Target, the sulfur transfer protein involved in thiamine biosynthesis from Methanolobus (possibly one domain of it), numbered sequentially: MNVILPNGDIQELAMGPLTVVELLQHLGISLGEVLVSKNKCIIPEDSILENGDNVRIMQVIFGG
Starting binder, an antibody Fv, with VH and VL each numbered sequentially: VH: EVKLEESGAELVRPGASVTLSCAASGYTFTDYPIHWVKQPPVGGLEWIGTLDPKYGLAAYNQNFKGRATLTADKSSSTAYMELRSLTSEDSAVYYCTRGNYDKDTGRSGDGMEYWGQGTSVTVSS VL: DIQMTQSPSSLSASLGGKVTITCQSSQDISNELGWYQHKPGKGPRLLIHYASRLAPDIPSRFSGSGSGRDYSFSISNLEPEDTATYYCLQDLSVLWTFGAGTKLELK

This is the structural model for those sequences.
Amino acid sequence: MNVILPNGDIQELAMGPLTVVELLQHLGISLGEVLVSKNKCIIPEDSILENGDNVRIMQVIFGG
Amino acid sequence: EVKLEESGAELVRPGASVTLSCAASGYTFTDYPIHWVKQPPVGGLEWIGTLDPKYGLAAYNQNFKGRATLTADKSSSTAYMELRSLTSEDSAVYYCTRGNYDKDTGRSGDGMEYWGQGTSVTVSS
Amino acid sequence: DIQMTQSPSSLSASLGGKVTITCQSSQDISNELGWYQHKPGKGPRLLIHYASRLAPDIPSRFSGSGSGRDYSFSISNLEPEDTATYYCLQDLSVLWTFGAGTKLELK
């Protein structure tokens, strides 16, 4: 899968199937600090990611 | 036929809030994200944010953080954008739009084929 | 975030001629780029998606090319109705960036 990190870097990972939570744990990213998209759709933490998916991890800015 | 019908023009005072609507028809509302775009009177198009109506999750442009809220009502197939703390810089036409991609895979490269007609917002003292 | 540099900001061209507009992204966007036409009083119109694919009902005199970070858009056989502002849009994910736009005027 192709993963765009919060800083904009792109990583190609041969991982899947796994959950969003499992991907974030692998990358060392806190679940509560990000939103994740799969193939341009924003998805919840229990969603399944597969090899070949396009994934973006977006920094969440709290404060309203 | 896919249609996005936006709410009517708004005239508001600085510091107020406005809520714009985008009523969707001709497709299954929860299958596609809704995107919001600003067209100021001077300057180019600017992305505001994206709402996934299936999960009620939204992502926002930093320029609008804390001032924009995207929501949806599944029962009426309507997306909403609330824009708060308005200034004259928020005077613009606001569009909602939907992509034409495979809903099951979200396949890349399908572009935004469907646009609302735009809602004019004028913020004046 | 991904920045899009669109050139030129404006141009004039003759009927029947050809123009080319470019967009450069700050990172590889893997052809996740569309080209849009915008006329006053109307919503944007999709012309090209996935860098080079013609949208439904768009004449073949519109074309797109490029890959990676460098993308081009061309209009051949220019017609009076092509007077508009043109935008590139990167949509690699849900975080979009428009180019600044190119205003095209026909003589």

Everything below about structure and binding is a computed prediction; no assay has been run.

Bottom line on VH Pro33→Phe / VL Val94→Trp, made on the starting binder: poorer predicted binding. In the template, VH Pro33 sits in CDR-H1 against the target's Cys41, and VL Val94 in CDR-L3 touches Ser37, Lys40, Ile42 and Met58. The model finds no reliable placement for the mutant, so its contacts are unknown. Both new side chains are much larger, and crowding is a possible reason, but the pair cannot be separated. The template stays as it was.

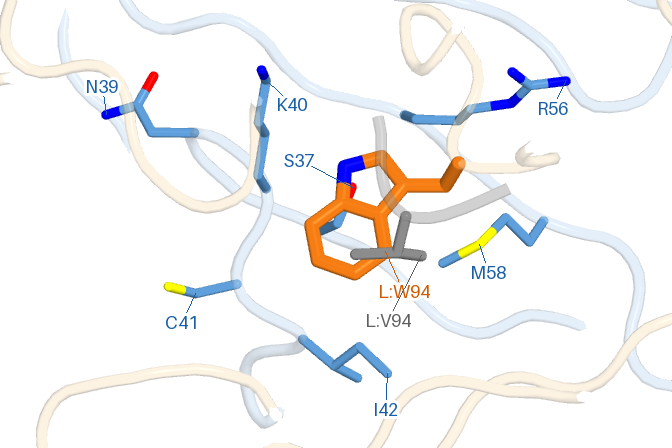
VL Val94→Trp laid onto the template's pose, with the old side chain gray, the new one orange and the target's residues, including Lys40, Ile42 and Met58, blue. These views use one predicted model apiece and draw its polar contacts as dashes; a bond that most other predictions lack is treated as absent in the text.

If VH Gly99→Phe is made, binding to the target is likely to be better. Residue 99 lies in CDR-H3 and has no steady contact with the target either as Gly or as Phe. What changes is nearby in the same loop: the backbones of VH Asp104 and VH Gly106 now hydrogen-bond to the target's Asn39 and Lys40. Phe may help the loop settle, though the contacts do not show how. The mutant becomes the template, carrying Phe99.

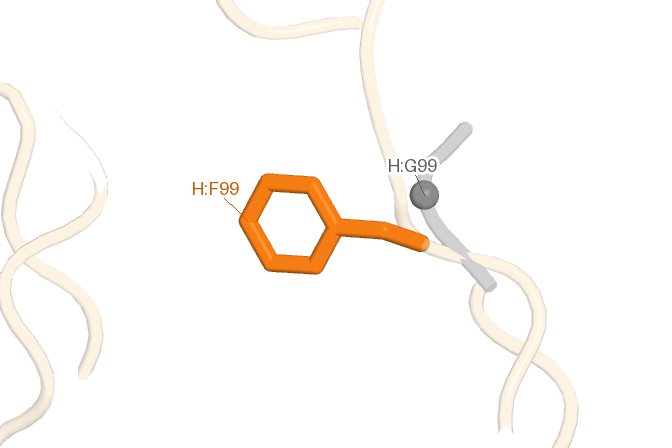
VH Gly99→Phe in CDR-H3, with no target residue close enough to be drawn.

Binding of the target by this binder after VH Pro33→Tyr / VH Tyr101→Gln is predicted to deteriorate sharply. Both template residues pack against the target's Cys41, Pro33 from CDR-H1 and Tyr101 from CDR-H3. The mutant has no trustworthy modelled pose. Tyr is far bulkier than Pro, and Gln gives up an aromatic ring for a polar chain; either could hurt, and the pair does not say which does. The template is unchanged.

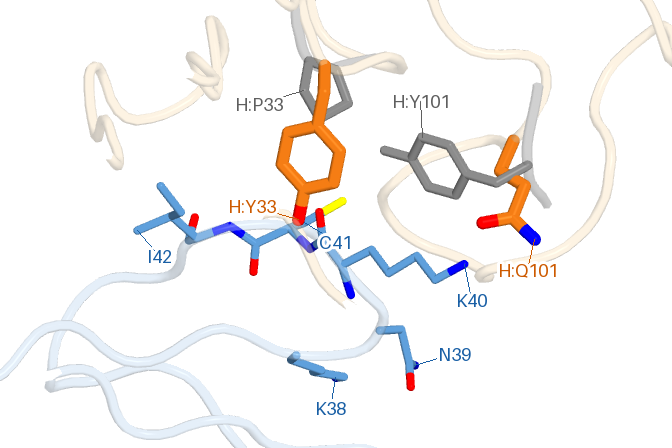
VH Pro33→Tyr and VH Tyr101→Gln laid onto the template's pose, near the target's Asn39, Lys40 and Cys41.

What happens to predicted binding with VH Leu57→Phe / VL Asp91→Gln is that it goes down. In CDR-H2, Phe57 keeps Leu57's packing on the target's Ile42, Ile43 and Pro44. In CDR-L3, Asp91 has a salt bridge and a backbone hydrogen bond to Lys40, while Gln91 hardly meets that lysine. The hydrogen bond from VH Asp104 to Asn39 also goes, despite new contacts from VH Asp52, VH Phe99 and VL Val94. Gln is uncharged and cannot replace the salt bridge, a likely part of the loss, but the replacements came together. The template stands.

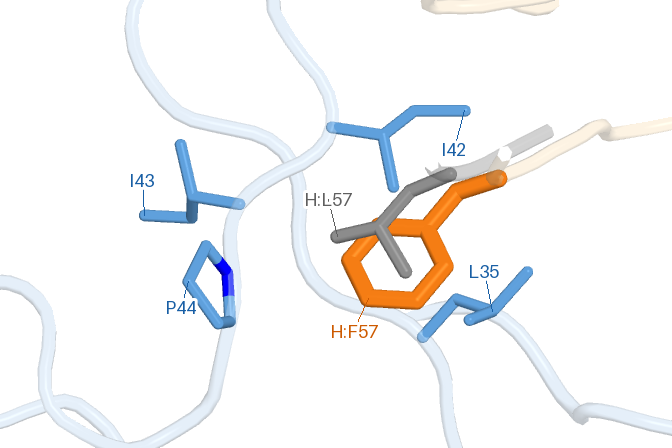
VH Leu57→Phe beside the target's Leu35, Ile42, Ile43 and Pro44.

Bottom line on VH Tyr101→Met / VH Asp104→Leu: predicted binding is about unaffected. Both positions are in CDR-H3. Met101 still packs on the target's Cys41, as Tyr101 does, and residue 104 keeps its hydrogen bond to Asn39. That bond comes from the binder's backbone, which probably explains why the Asp side chain can be exchanged. With no gain, the template keeps Tyr101 and Asp104.

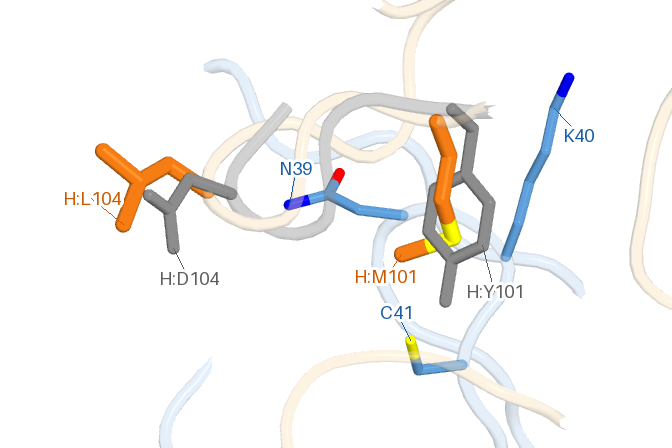
VH Tyr101→Met and VH Asp104→Leu near the target's Asn39, Lys40 and Cys41.

If VH Pro33→Leu is made, binding to the target is likely to be much poorer. This replacement stands alone, so the predicted loss belongs to position 33. Pro33 rests on the target's Cys41; with Leu33 the model offers no dependable pose. Leu is just as nonpolar, so greasiness is not what is missing. Pro's compact, rigid ring may suit this spot better than a longer, flexible chain. Pro33 stays in the template.

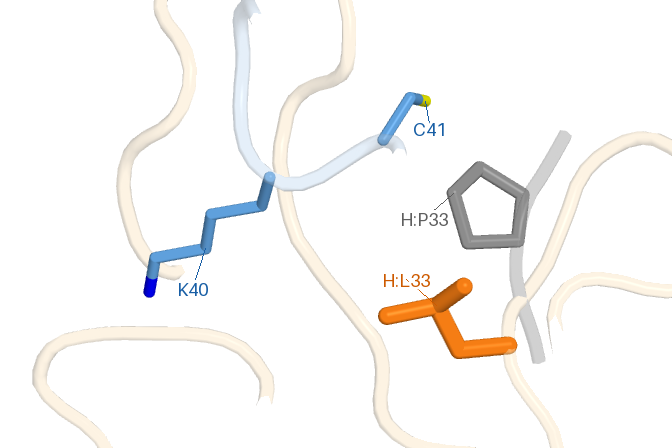
VH Pro33→Leu near the target's Lys40 and Cys41.

Binding of the target by this binder after VH Ala59→Lys is predicted to deteriorate. Ala59, in CDR-H2, only grazes the target's Leu35 and Ile42. Lys59 packs on Leu35, yet VL Leu95 loses its contact with Met58. A charged chain is a poor partner for nonpolar Leu35, which may be why the added contact does not pay. The template keeps Ala59.

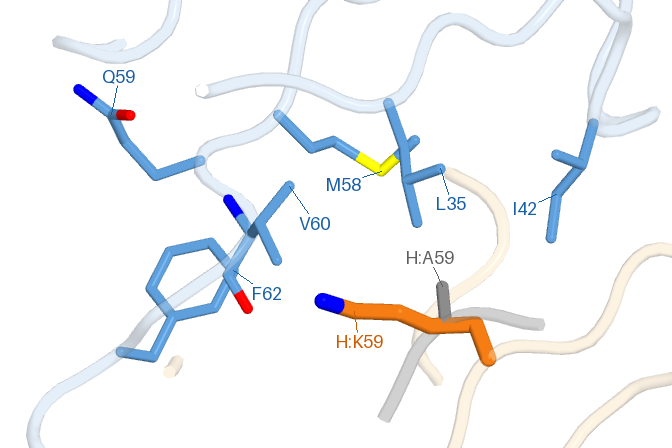
VH Ala59→Lys among target residues including Leu35, Ile42 and Met58.

What happens to predicted binding with VH Gly106→Ala / VL Leu95→Thr is that it goes down by a large margin. Gly106, in CDR-H3, makes a backbone hydrogen bond to the target's Lys40, and Leu95, in CDR-L3, packs on Met58. Neither contact can be confirmed in the mutant, which lacks a reliable pose. Thr is more polar than Leu and suits Met58 less well; Ala adds a side chain where Gly has none. The shares of blame are unknown. The template is retained.

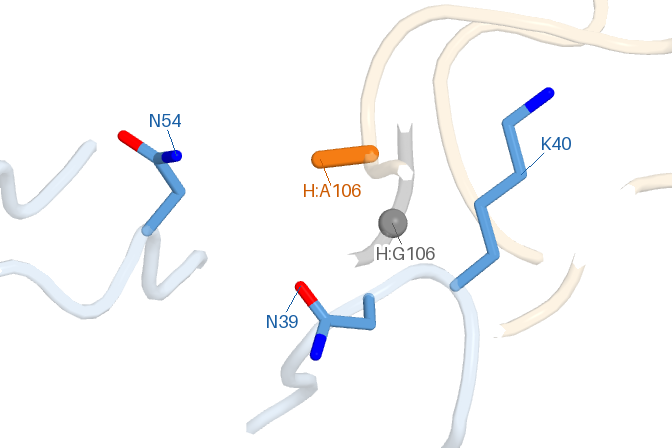
VH Gly106→Ala near the target's Asn39, Lys40 and Asn54.

Bottom line on VH Thr50→Phe / VH Gly106→Thr: much poorer predicted binding. Thr50, in CDR-H2, makes only slight contact with the target's Ile42, while Gly106 again supplies the backbone hydrogen bond to Lys40. The mutant's pose cannot be trusted. Both replacements add bulk, which may disturb a close fit, but neither is tested alone here. The template does not change.

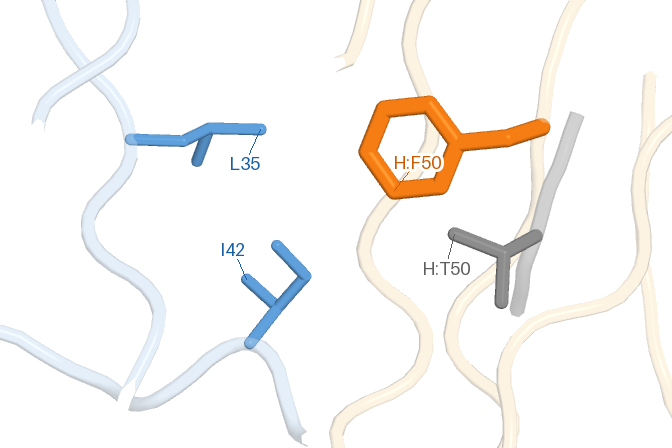
VH Thr50→Phe near the target's Leu35 and Ile42.

If VH Ala59→Tyr is made, binding to the target is likely to be comparable. Where Ala59 merely brushes Leu35 and Ile42, Tyr59 packs on the target's Leu35 and Met58 and hydrogen-bonds to the backbone of Gln59. VH Asp52 also gains contacts with Ile42. Against this, VL Leu95 loses Met58, as it does with Lys59. Tyr's uncharged aromatic ring probably suits this nonpolar patch better than Lys, and gains and losses may roughly cancel. Ala59 remains in the template.

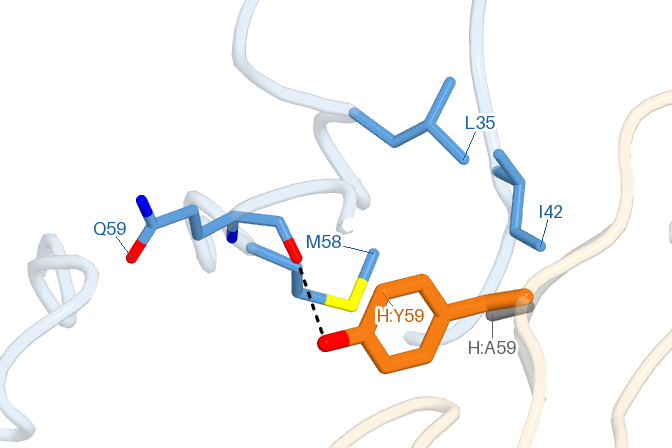
VH Ala59→Tyr with the target's Leu35, Ile42, Met58 and Gln59.

Binding of the target by this binder after VH Leu57→Ile is predicted to deteriorate. Leu57 covers the target's Ile42, Ile43 and Pro44; Ile57 keeps Ile42 and Pro44 but drops Ile43. VH Tyr60 picks up Gly63, which does not compensate. The two side chains are equally nonpolar, so the difference is probably one of shape. Leu57 stays.

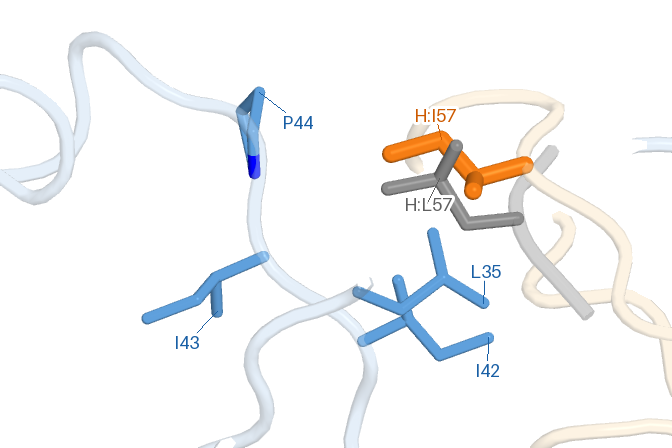
VH Leu57→Ile beside the target's Leu35, Ile42, Ile43 and Pro44.

What happens to predicted binding with VL Leu95→His is that it goes down. Leu95 packs on the target's Met58, and His95 has no steady contact in its place. This is a single replacement, so the loss can be assigned to it. A polar ring is likely a weaker match than Leu for nonpolar Met58. The template keeps Leu95.

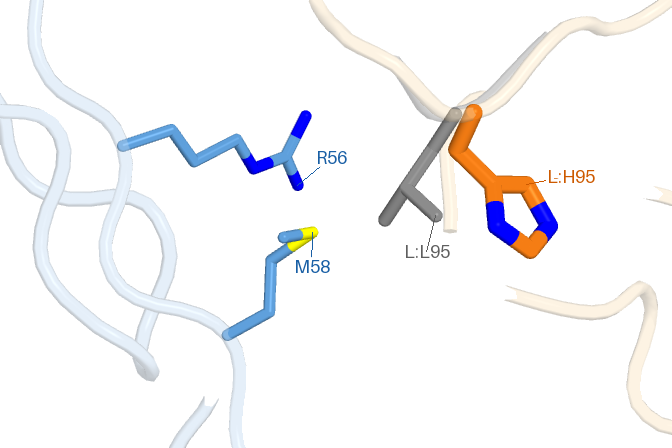
VL Leu95→His near the target's Arg56 and Met58.

Bottom line on VH Arg107→Lys / VL Leu92→Tyr: improved predicted binding. Residue 107, in CDR-H3, has no steady contact before or after, and its positive charge is kept. In CDR-L3, Leu92 packs on the target's Ile4; Tyr92 keeps that contact, adds packing on Arg56 and makes a backbone hydrogen bond to it. An aromatic ring can pack well against both Ile and Arg, so Tyr92 is the likelier contributor, though the pair is not split. Both replacements enter the template.

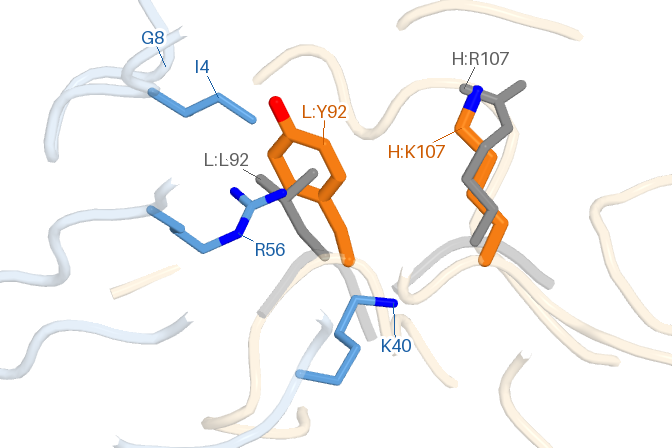
VL Leu92→Tyr and VH Arg107→Lys, with the old binder laid onto the new pose, near the target's Ile4, Gly8, Lys40 and Arg56.

If VH Asp31→Lys / VL Glu32→Tyr is made, binding to the target is likely to be much poorer. Asp31, in CDR-H1, makes only faint contact with the target's Cys41, but Glu32, in CDR-L1, forms a salt bridge with Lys40. The mutant has no pose worth reading in detail. Tyr is neutral and cannot restore that salt bridge, a plausible cause, though Lys31 may contribute too. The template keeps both acids.

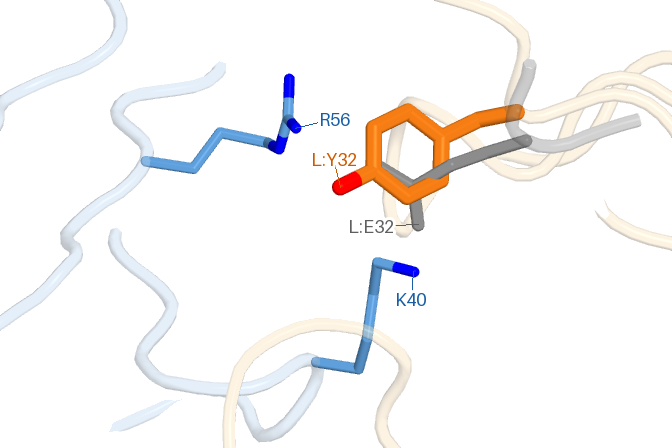
VL Glu32→Tyr laid onto the template's pose, near the target's Lys40 and Arg56.

Binding of the target by this binder after VH Met112→Glu / VL Asp91→Ile is predicted to improve. Residue 112, in CDR-H3, lacks a steady contact in either form. Asp91 no longer shows its salt bridge in the current template, only the backbone hydrogen bond to the target's Lys40, and Ile91 retains that bond. VH Asp52 now packs on Cys41 and Ile42. Ile is probably tolerated because the remaining contact is made by backbone, but the contacts do not fully explain the gain or divide it. Both replacements are carried forward.

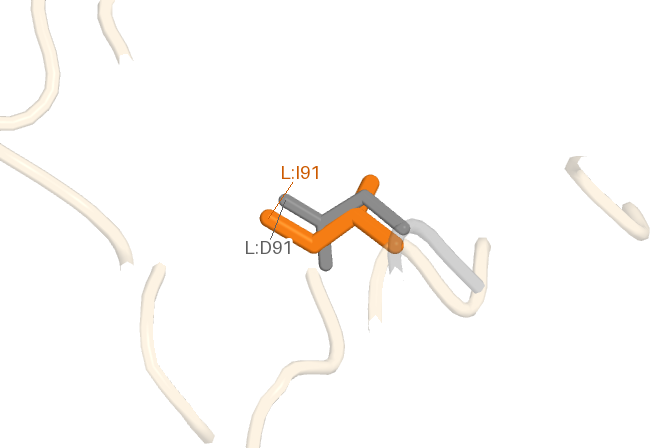
VL Asp91→Ile in CDR-L3, with no target residue close enough to be drawn.

What happens to predicted binding with VH Gly106→Lys / VL Leu95→Ala is that it goes down steeply. Lys106 packs on the target's Asn39 but gives up Gly106's backbone hydrogen bond to Lys40, and VH Asp104 loses its own to Asn39. Ala95 scarcely reaches Met58. VH Tyr60 gains Phe62, without rescuing the mutant. Lys106 puts a positive charge near the target's Lys40, and Ala95 is small for its site; both may matter. The template is kept.

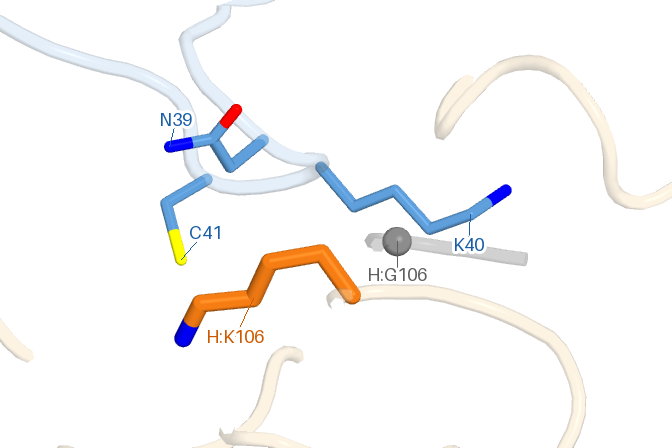
VH Gly106→Lys near the target's Asn39, Lys40 and Cys41.

Bottom line on VH Tyr55→Gly / VL Tyr92→Trp: poorer predicted binding. Tyr55, in CDR-H2, packs on the target's Cys41, Ile43 and Pro44, whereas Gly55 only skims Pro44. VH Leu57 also loses Ile43. Trp92 reproduces Tyr92's contacts with Ile4 and Arg56, and VH Lys103 gains a backbone hydrogen bond to Asn39. The missing side chain at 55 is the likelier cause, since Gly has nothing to pack with, but the pair leaves this unproven. Both tyrosines stay.

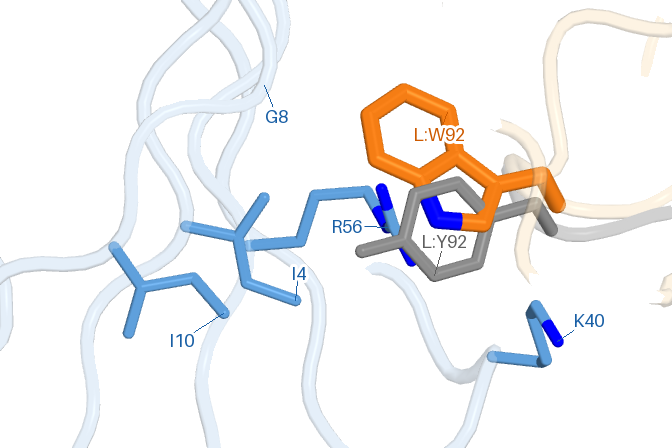
VL Tyr92→Trp near the target's Ile4, Gly8, Ile10, Lys40 and Arg56.

If VH Tyr55→His / VH Tyr101→Glu is made, binding to the target is likely to be much poorer. Tyr55 covers Cys41, Ile43 and Pro44, and in this template Tyr101 packs on the target's Lys40. No credible pose emerges for the mutant. His is smaller and more polar than Tyr, so it may cover the nonpolar patch less well. Glu101 could in principle attract Lys40, yet no such benefit appears. The template is again retained.

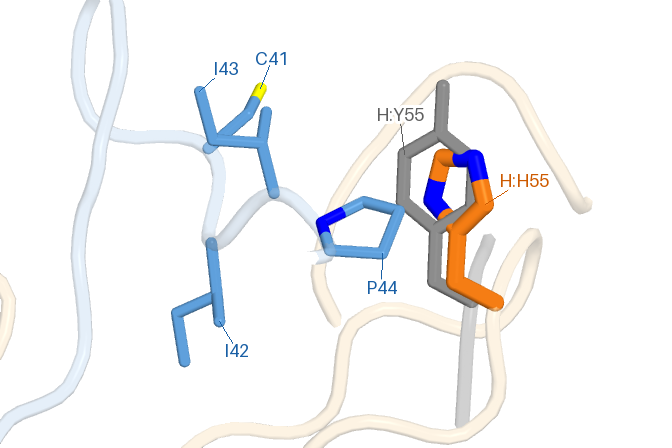
VH Tyr55→His near the target's Cys41, Ile42, Ile43 and Pro44.

The best design overall is therefore the template with VH Gly99→Phe, Arg107→Lys and Met112→Glu, and VL Asp91→Ile and Leu92→Tyr. It is predicted to bind far better than the starting binder, with moderate confidence in its interface.

Final binder: VH: EVKLEESGAELVRPGASVTLSCAASGYTFTDYPIHWVKQPPVGGLEWIGTLDPKYGLAAYNQNFKGRATLTADKSSSTAYMELRSLTSEDSAVYYCTRFNYDKDTGKSGDGEEYWGQGTSVTVSS VL: DIQMTQSPSSLSASLGGKVTITCQSSQDISNELGWYQHKPGKGPRLLIHYASRLAPDIPSRFSGSGSGRDYSFSISNLEPEDTATYYCLQIYSVLWTFGAGTKLELK

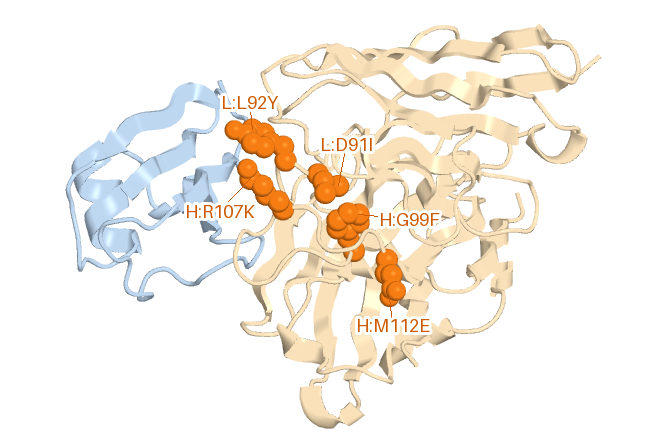
The whole final complex, target pale blue and binder pale orange, with the side chains that differ from the start as orange spheres.

Taken together, the predictions favor a binder that covers the target's nonpolar stretch from Cys41 to Pro44 and meets the polar groups on either side. On VH, Leu57 is the best side chain tried over Ile42, Ile43 and Pro44: Ile alone is worse, and Phe is worse in a pair. Tyr55 supports the same patch, where an aromatic seems preferable to Gly or His, though both were tried only in pairs. Position 33 wants compact Pro; Leu alone fails badly, and the larger aromatics fail in pairs. Position 59 accepts Tyr about as well as Ala but disfavors charged Lys.

Around Lys40, the predictions favor keeping VL Glu32 for its opposite charge and leaving the backbones of VH Gly106 and VL residue 91 free to hydrogen-bond. Every side chain added at 106 accompanies a large loss, always alongside another replacement. At 91, Ile appears in an improved pair and Gln in a poorer one.

At the Met58 side, VL Leu95 should stay nonpolar and large enough to reach; His alone is worse, and Thr and Ala fall in losing pairs. Tyr at VL 92 suits Ile4 and Arg56, while Trp keeps the contacts without a demonstrated benefit. VH Phe99 helps on its own despite touching nothing steadily, a reminder that a loop residue can matter indirectly. The roles of Lys107 and Glu112 remain unresolved.